The starting design is a 63-residue minibinder aimed at the damage-inducible protein DinB from Flavobacteriaceae.

Target sequence: MVKEIASRFREVFLDGTWVANTNYKKVLTNITWQEAKQKEFSANTIALLTFHVNYYVAGVLQVFEGGTLDIKDKFSFDAPEITSEKDWEILRNTLFENSKKLANCIEQLSKKELESIFVDEKYGSHYRNIEGIIEHSYYHLGQISLIKKMIDKTEN

Starting design: SRRELFKLLVEIVEEMEEPGGYTIIPDSFVKGLAEAAGISEEEMRRILEEAEEYLEEARRRRQ

The binder sits on the target with two helices and the loop between them. In its first helix, Leu5, Leu8 and Ile12 gather around the target's Leu146, while Glu11 and Glu15 form salt bridges with the target's Lys149. The binder's loop runs beside a target loop, with Ile24 making backbone hydrogen bonds to the target's Trp18 and Ala20. The second helix, from Ser28 to Ala36, follows the target's helical surface from Glu135 to Leu146, with the binder's Phe29 and Leu33 over the target's Gly142.

All structures here are models, and the effects on binding are computed estimates that have not been tested experimentally.

## Trial 1: Leu5

If the binder's leucine 5 is changed to tryptophan, binding is predicted to go down. Leu5 rests against the target's Leu146, but tryptophan finds no lasting contact, and the binder's Leu8 loses Leu146 too. The large ring probably fits this hydrophobic cluster poorly. The starting design remains the running best.

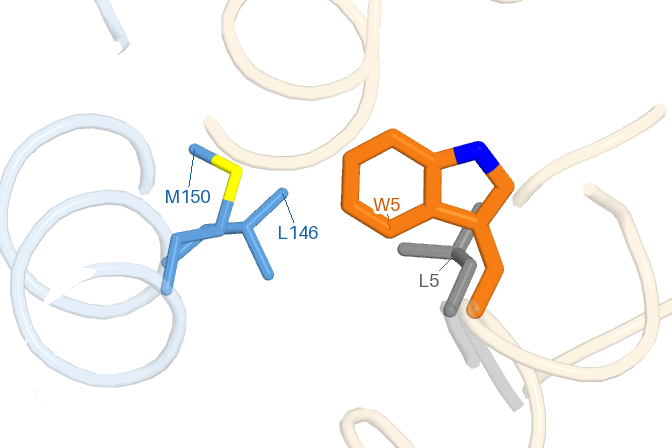
Leucine 5 to tryptophan near the target's Leu146 and Met150, with the old side chain gray, the new one orange and target residues blue. In every panel, a dashed line is a polar contact in that particular model; the description keeps to bonds found in a majority of the models.

## Trial 2: Ser28 and Glu35

With serine 28 to alanine and glutamate 35 to asparagine applied, predicted binding is enhanced. Ala28 gives up serine's hydrogen bond to the backbone of the target's Glu135, but stays against Glu135 and Tyr139 and adds Tyr138. Glu35 only leans on the target's Tyr139 and Gln143, whereas the shorter, neutral Asn35 hydrogen-bonds to both. Either substitution could explain the gain, and both are carried into the new running best.

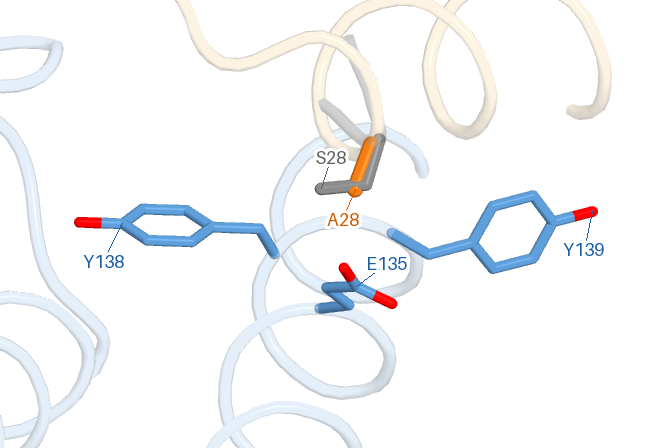
Serine 28 to alanine beside the target's Glu135, Tyr138 and Tyr139.

## Trial 3: Glu18

Changing glutamate 18 to isoleucine is a probable wash for predicted binding. This binder loop residue goes from grazing the target's Asn21 to resting against it. A hydrophobic side chain may have little to gain from such a polar partner, and the substitution is not kept.

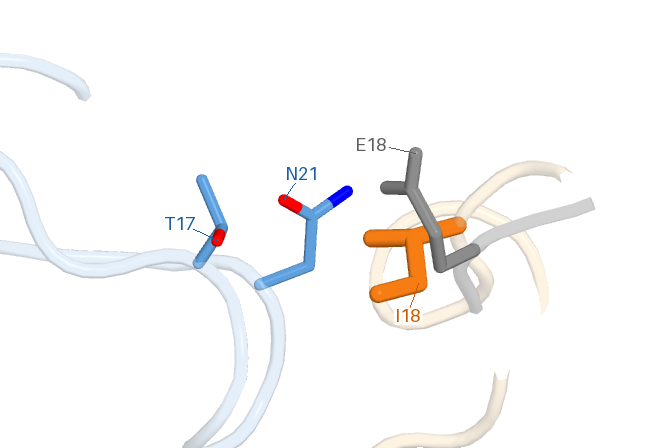
Glutamate 18 to isoleucine near the target's Thr17 and Asn21.

## Trial 4: Leu5 and Ala37

If leucine 5 becomes glutamine and alanine 37 becomes histidine, binding is expected to fall sharply. The variant cannot be placed reliably on the target, so its contacts are unknown. Glutamine puts a polar group where leucine meets the target's Leu146, and histidine adds bulk where alanine, in the second helix, just brushes the target's Leu146 and Met150. Either could disturb this hydrophobic patch, and neither is kept.

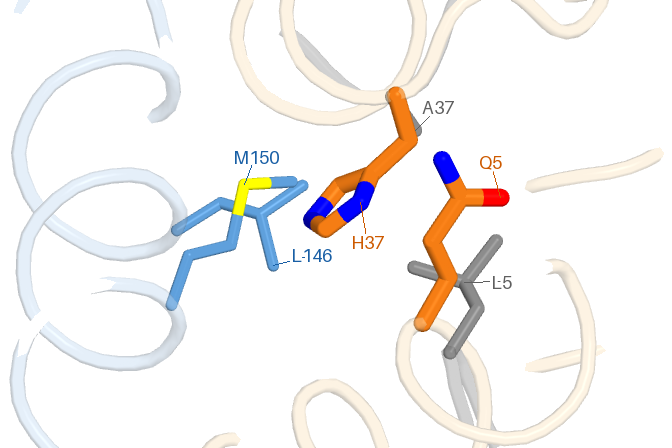
Leucine 5 to glutamine and alanine 37 to histidine, laid onto the earlier design's pose near the target's Leu146 and Met150.

## Trial 5: Glu15 and Phe29

With glutamate 15 to aspartate and phenylalanine 29 to asparagine applied, modelled binding is greatly reduced. Asp15 keeps the salt bridge to the target's Lys149. Asn29, however, trades the ring's contacts with the target's Thr22, Leu141, Gly142 and Ser145 for contact with Tyr138 and a hydrogen bond to its backbone. The binder's Ile24 and Ala28 also lose some contact. Removing the ring looks the likelier cause, though the pair cannot prove it, and both are dropped.

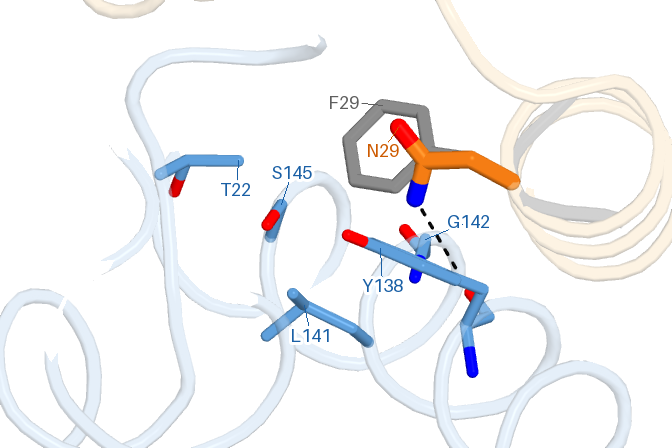
Phenylalanine 29 to asparagine among the target's Thr22, Tyr138, Leu141, Gly142 and Ser145.

## Trial 6: Glu17 and Glu18

Glutamate 17 to aspartate with glutamate 18 to leucine comes out as a likely wash in the model. Both loop glutamates only skim the target's Asn21. Asp17 now hydrogen-bonds to it through the backbone and Leu18 lies against it, while the binder's Glu11 loses its close fit with the target's Lys149. These small shifts may cancel, and the running best stands.

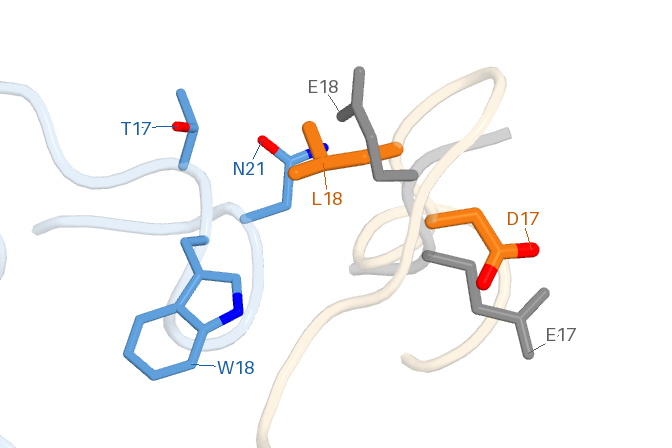
Glutamate 17 to aspartate and glutamate 18 to leucine near the target's Thr17, Trp18 and Asn21.

## Trial 7: Phe29

If phenylalanine 29 alone is changed to lysine, predicted binding drops steeply. No dependable bound arrangement emerges. Phenylalanine covers the target's Leu141 and Gly142, and because glycine has no side chain, it leaves room for a ring to lie close to the helix. Lysine would bring a charge into that space. Together with the asparagine variant, this suggests a need for a large nonpolar group, so Phe29 stays.

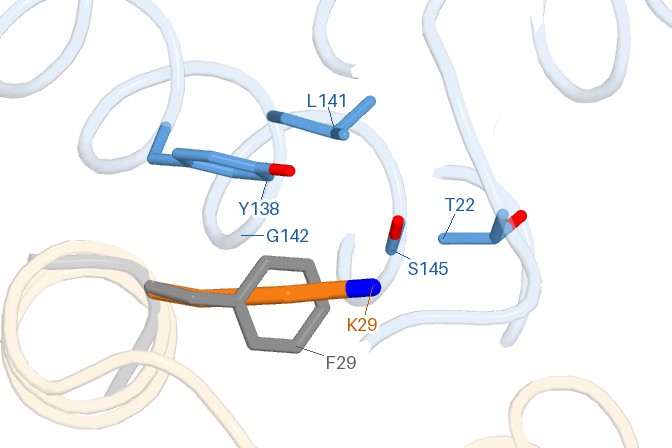
Phenylalanine 29 to lysine with the target's Thr22, Tyr138, Leu141, Gly142 and Ser145.

## Trial 8: Leu5 and Leu33

With leucine 5 to valine and leucine 33 to isoleucine applied, binding is expected to be much weaker. The shorter Val5 no longer holds the target's Leu146. Ile33 keeps the target's Gly142 and adds Leu146, and the binder's Met16 gains a backbone hydrogen bond to the target's Asn21. Both new side chains branch at the beta carbon, which helices tend to disfavor, but the blame cannot be divided. Neither is kept.

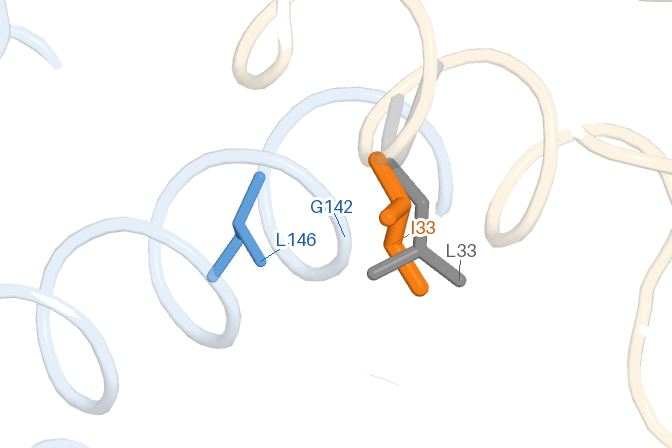
Leucine 33 to isoleucine beside the target's Gly142 and Leu146.

## Trial 9: Glu15 and Lys31

Glutamate 15 to aspartate plus lysine 31 to arginine probably makes no difference to predicted binding. Both preserve charge and role: Asp15 pairs with the target's Lys149, and Arg31 lies against the target's Tyr139 as lysine does. Neither is adopted, but aspartate's apparent harmlessness points further to Asn29 as the problem in trial 5.

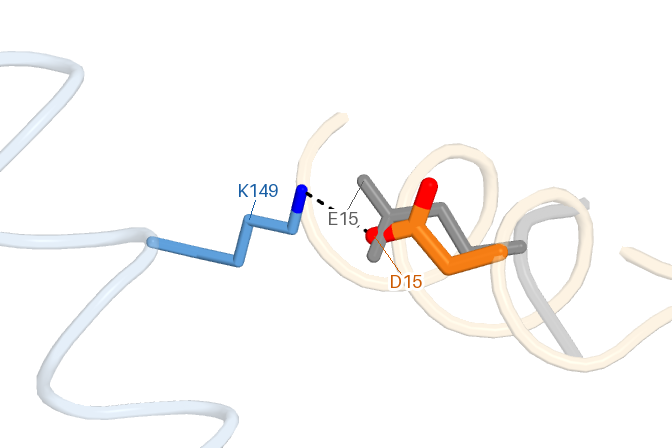
Glutamate 15 to aspartate next to the target's Lys149.

## Trial 10: Leu8 and Leu33

If leucine 8 becomes phenylalanine and leucine 33 becomes isoleucine, computed binding goes down heavily. Phe8 retains the target's Leu146, Met150 and Lys153 but loses Lys149, and Ile33 again adds Leu146 to Gly142. The binder's Ile12 comes off Leu146, and its Ile24 switches a backbone hydrogen bond from the target's Ala20 to Val19. Crowding around Leu146 is plausible. Ile33 is suspect because it also appears in trial 8, though it is not isolated. Both substitutions are dropped.

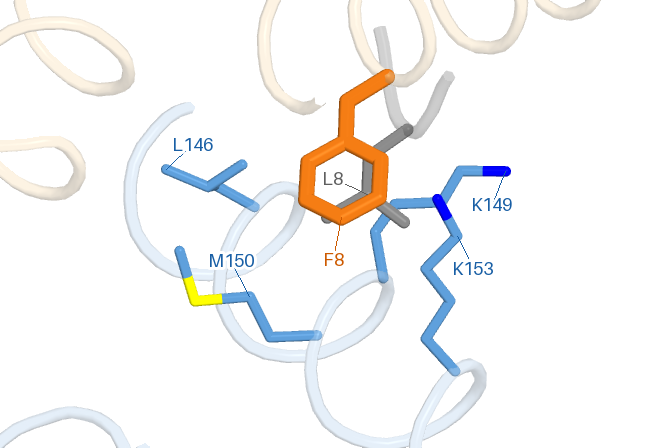
Leucine 8 to phenylalanine against the target's Leu146, Lys149, Met150 and Lys153.

## Trial 11: Met16

With methionine 16 to valine applied, predicted binding is maintained. At the end of the binder's first helix, valine keeps methionine's contact with the target's Ala20, adds Thr22 and forms a backbone hydrogen bond with Asn21. The contacts do not explain why this brings no gain, and Met16 stays.

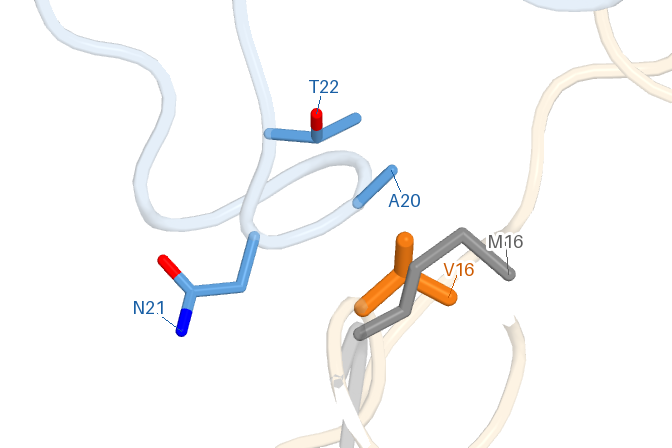
Methionine 16 to valine beside the target's Ala20, Asn21 and Thr22.

## Trial 12: Lys31 and Gly32

Lysine 31 to isoleucine with glycine 32 to tyrosine is predicted to be a severe impairment. The model settles on no trustworthy placement. In the running best, Lys31 lies along the target's Tyr139, and Gly32 lightly touches the target's Tyr139, Gly142 and Gln143. A tyrosine ring may not fit where the helices approach so closely, although losing lysine could also matter. Neither is carried forward.

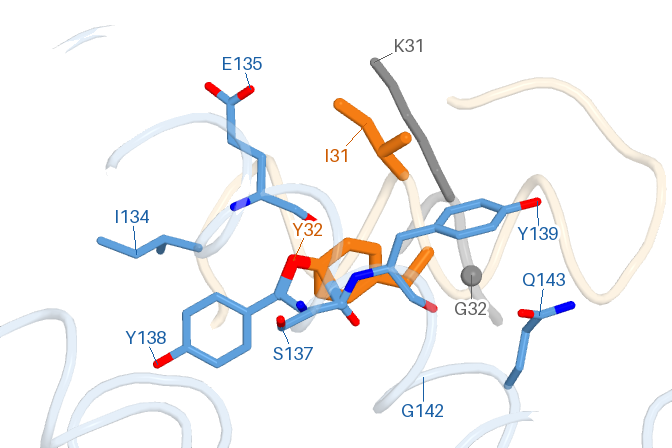
Glycine 32 to tyrosine and lysine 31 to isoleucine near the target's Glu135, Tyr138, Tyr139, Gly142 and Gln143.

## Trial 13: Met16 and Gly32

If methionine 16 becomes isoleucine and glycine 32 becomes glutamate, binding is expected to go far down. Again the binding position is too uncertain to read contacts from. Position 16, next to the target's Ala20, accepts the similar valine, so suspicion falls on Glu32. The inference is that the gap facing the target's Gly142 has little room for a sizeable side chain. The running best is unchanged.

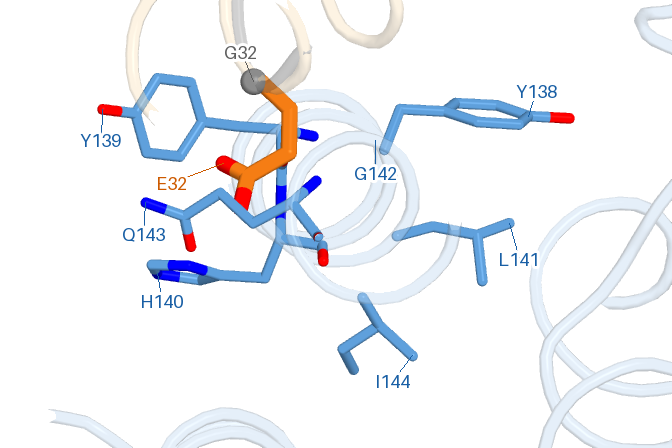
Glycine 32 to glutamate, laid onto the earlier design's pose near the target's Tyr139, Gly142 and Gln143.

## Trial 14: Ile12

With isoleucine 12 to tryptophan applied, predicted binding is strongly reduced. Trp12 keeps the target's Leu146 and Lys149 and adds Ser145, and the binder's loop picks up contacts. However, the binder's Leu5 and Leu8 both leave Leu146, and Glu11 sits less closely against Lys149. The ring seems to wedge the first helix away from the target, so it is not kept.

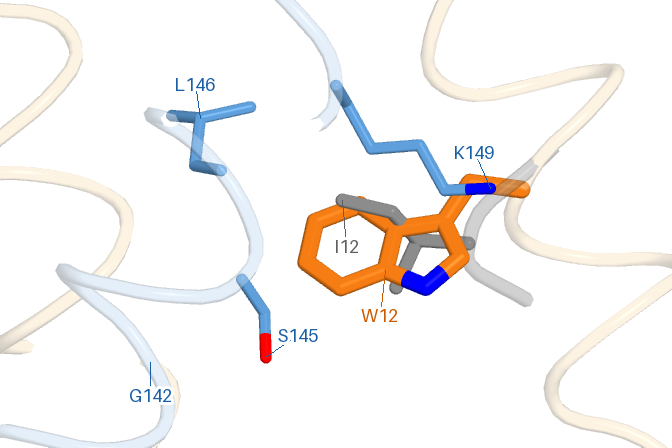
Isoleucine 12 to tryptophan among the target's Gly142, Ser145, Leu146 and Lys149.

## Trial 15: Ile12

Isoleucine 12 to tyrosine is a probable impairment in the model, though milder than tryptophan. Tyr12 hydrogen-bonds to the target's Ser145 but gives up Leu146 and Lys149. The binder's Leu5, Leu8 and Glu11 lose the same contacts as with tryptophan. A new hydrogen bond apparently cannot repay a disrupted hydrophobic cluster, and Ile12 stays.

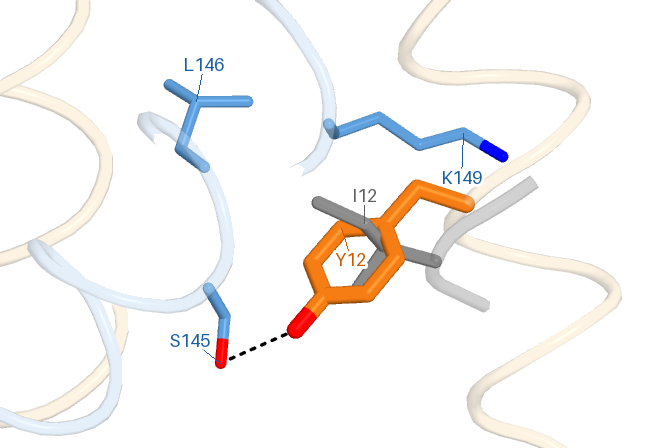
Isoleucine 12 to tyrosine near the target's Ser145, Leu146 and Lys149.

## Trial 16: Ala36

If alanine 36 is changed to valine, binding is predicted to go up. Alanine, in the second helix, touches the target's Gln143 and Leu146. Valine keeps both and also reaches Ile147 and Met150, so its extra methyl groups probably fill spare hydrophobic space without displacing neighbors. Val36 joins Ala28 and Asn35 in the running best.

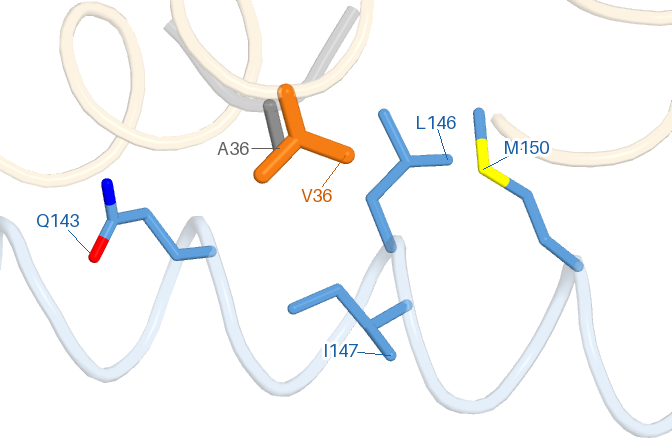
Alanine 36 to valine against the target's Gln143, Leu146, Ile147 and Met150.

## Trial 17: Leu5

With leucine 5 to proline applied, expected binding is reduced. Pro5 has no persistent hold on the target's Leu146, and backbone hydrogen bonds gained by the binder's Glu15 and Ile24 do not make up for it. As with tryptophan and valine, losing that contact is a plausible cause, and proline may also distort the helix. Leu5 stays.

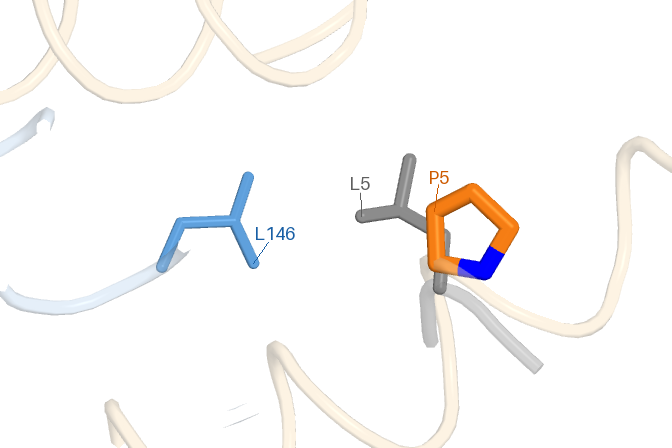
Leucine 5 to proline near the target's Leu146.

## Trial 18: Glu4 and Leu33

Glutamate 4 to arginine with leucine 33 to phenylalanine likely impairs modelled binding. Position 4 remains peripheral, brushing the target's Thr154 instead of Lys153. Phe33 adds the target's Leu146 to Gly142, but the binder's Leu8 loses Leu146, and Glu11 and Ile12 also shed contact. The ring may crowd the first helix, although arginine's share is unknown. Neither is kept.

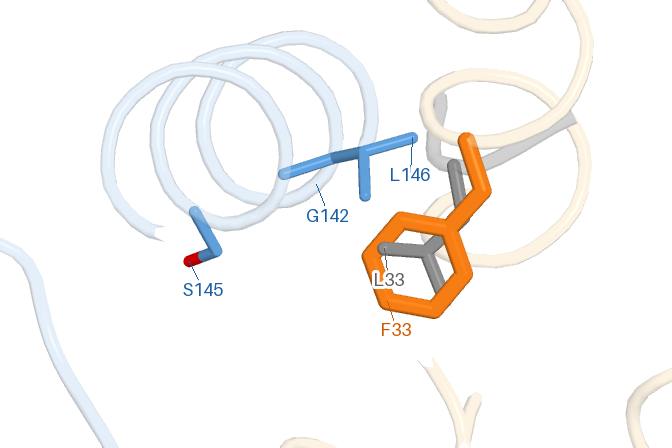
Leucine 33 to phenylalanine beside the target's Gly142, Ser145 and Leu146.

## Trial 19: Ile12 and Leu33

If isoleucine 12 becomes methionine and leucine 33 becomes proline, predicted binding falls a long way. Met12 retains the target's Ser145, Leu146 and Lys149, while Pro33 touches Gly142 and Leu146. Elsewhere, some contacts with the target's loop are gained and others lost, which explains little. Proline lacks the backbone NH that a helix needs, making it the likelier culprit, though this is unproven. Both are dropped.

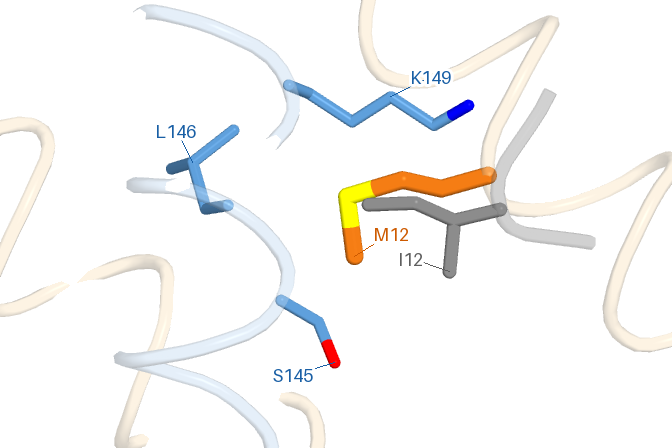
Isoleucine 12 to methionine against the target's Ser145, Leu146 and Lys149.

## What this target wants

The overall best carries serine 28 to alanine, glutamate 35 to asparagine and alanine 36 to valine. It is predicted to bind better than the starting design, with a confidently modelled interface.

Final design: SRRELFKLLVEIVEEMEEPGGYTIIPDAFVKGLANVAGISEEEMRRILEEAEEYLEEARRRRQ

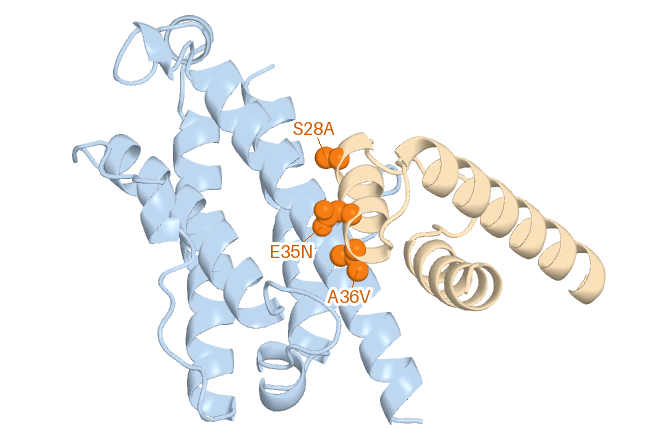
The whole final complex, with the target pale blue, the binder pale orange and side chains that differ from the start as orange spheres.

The predictions favor a snug aliphatic cluster around the target's Leu146, formed by the binder's Leu5, Leu8, Ile12 and Val36. They also favor a large nonpolar side chain at position 29, with Phe29 and Leu33 covering the target's Gly142 and Gly32 leaving room for the helices to meet.

Around that core, the models support acidic binder residues at 11 and 15 facing the target's Lys149, and lysine or arginine at 31 along its Tyr139. Small Ala28 and hydrogen-bonding Asn35 are favored as a pair. The binder's Ile24 pairs with the target's loop throughout the best designs, while the substitutions at 16 to 18 offer no predicted gain.

The predictions argue against aromatic rings at 5 or 12, proline at 5, and polar or charged groups at 29. On evidence from paired substitutions only, they also discourage sizeable side chains at 32 and replacing Leu33. Above all, they disfavor new contacts that come at the cost of the cluster on the target's Leu146.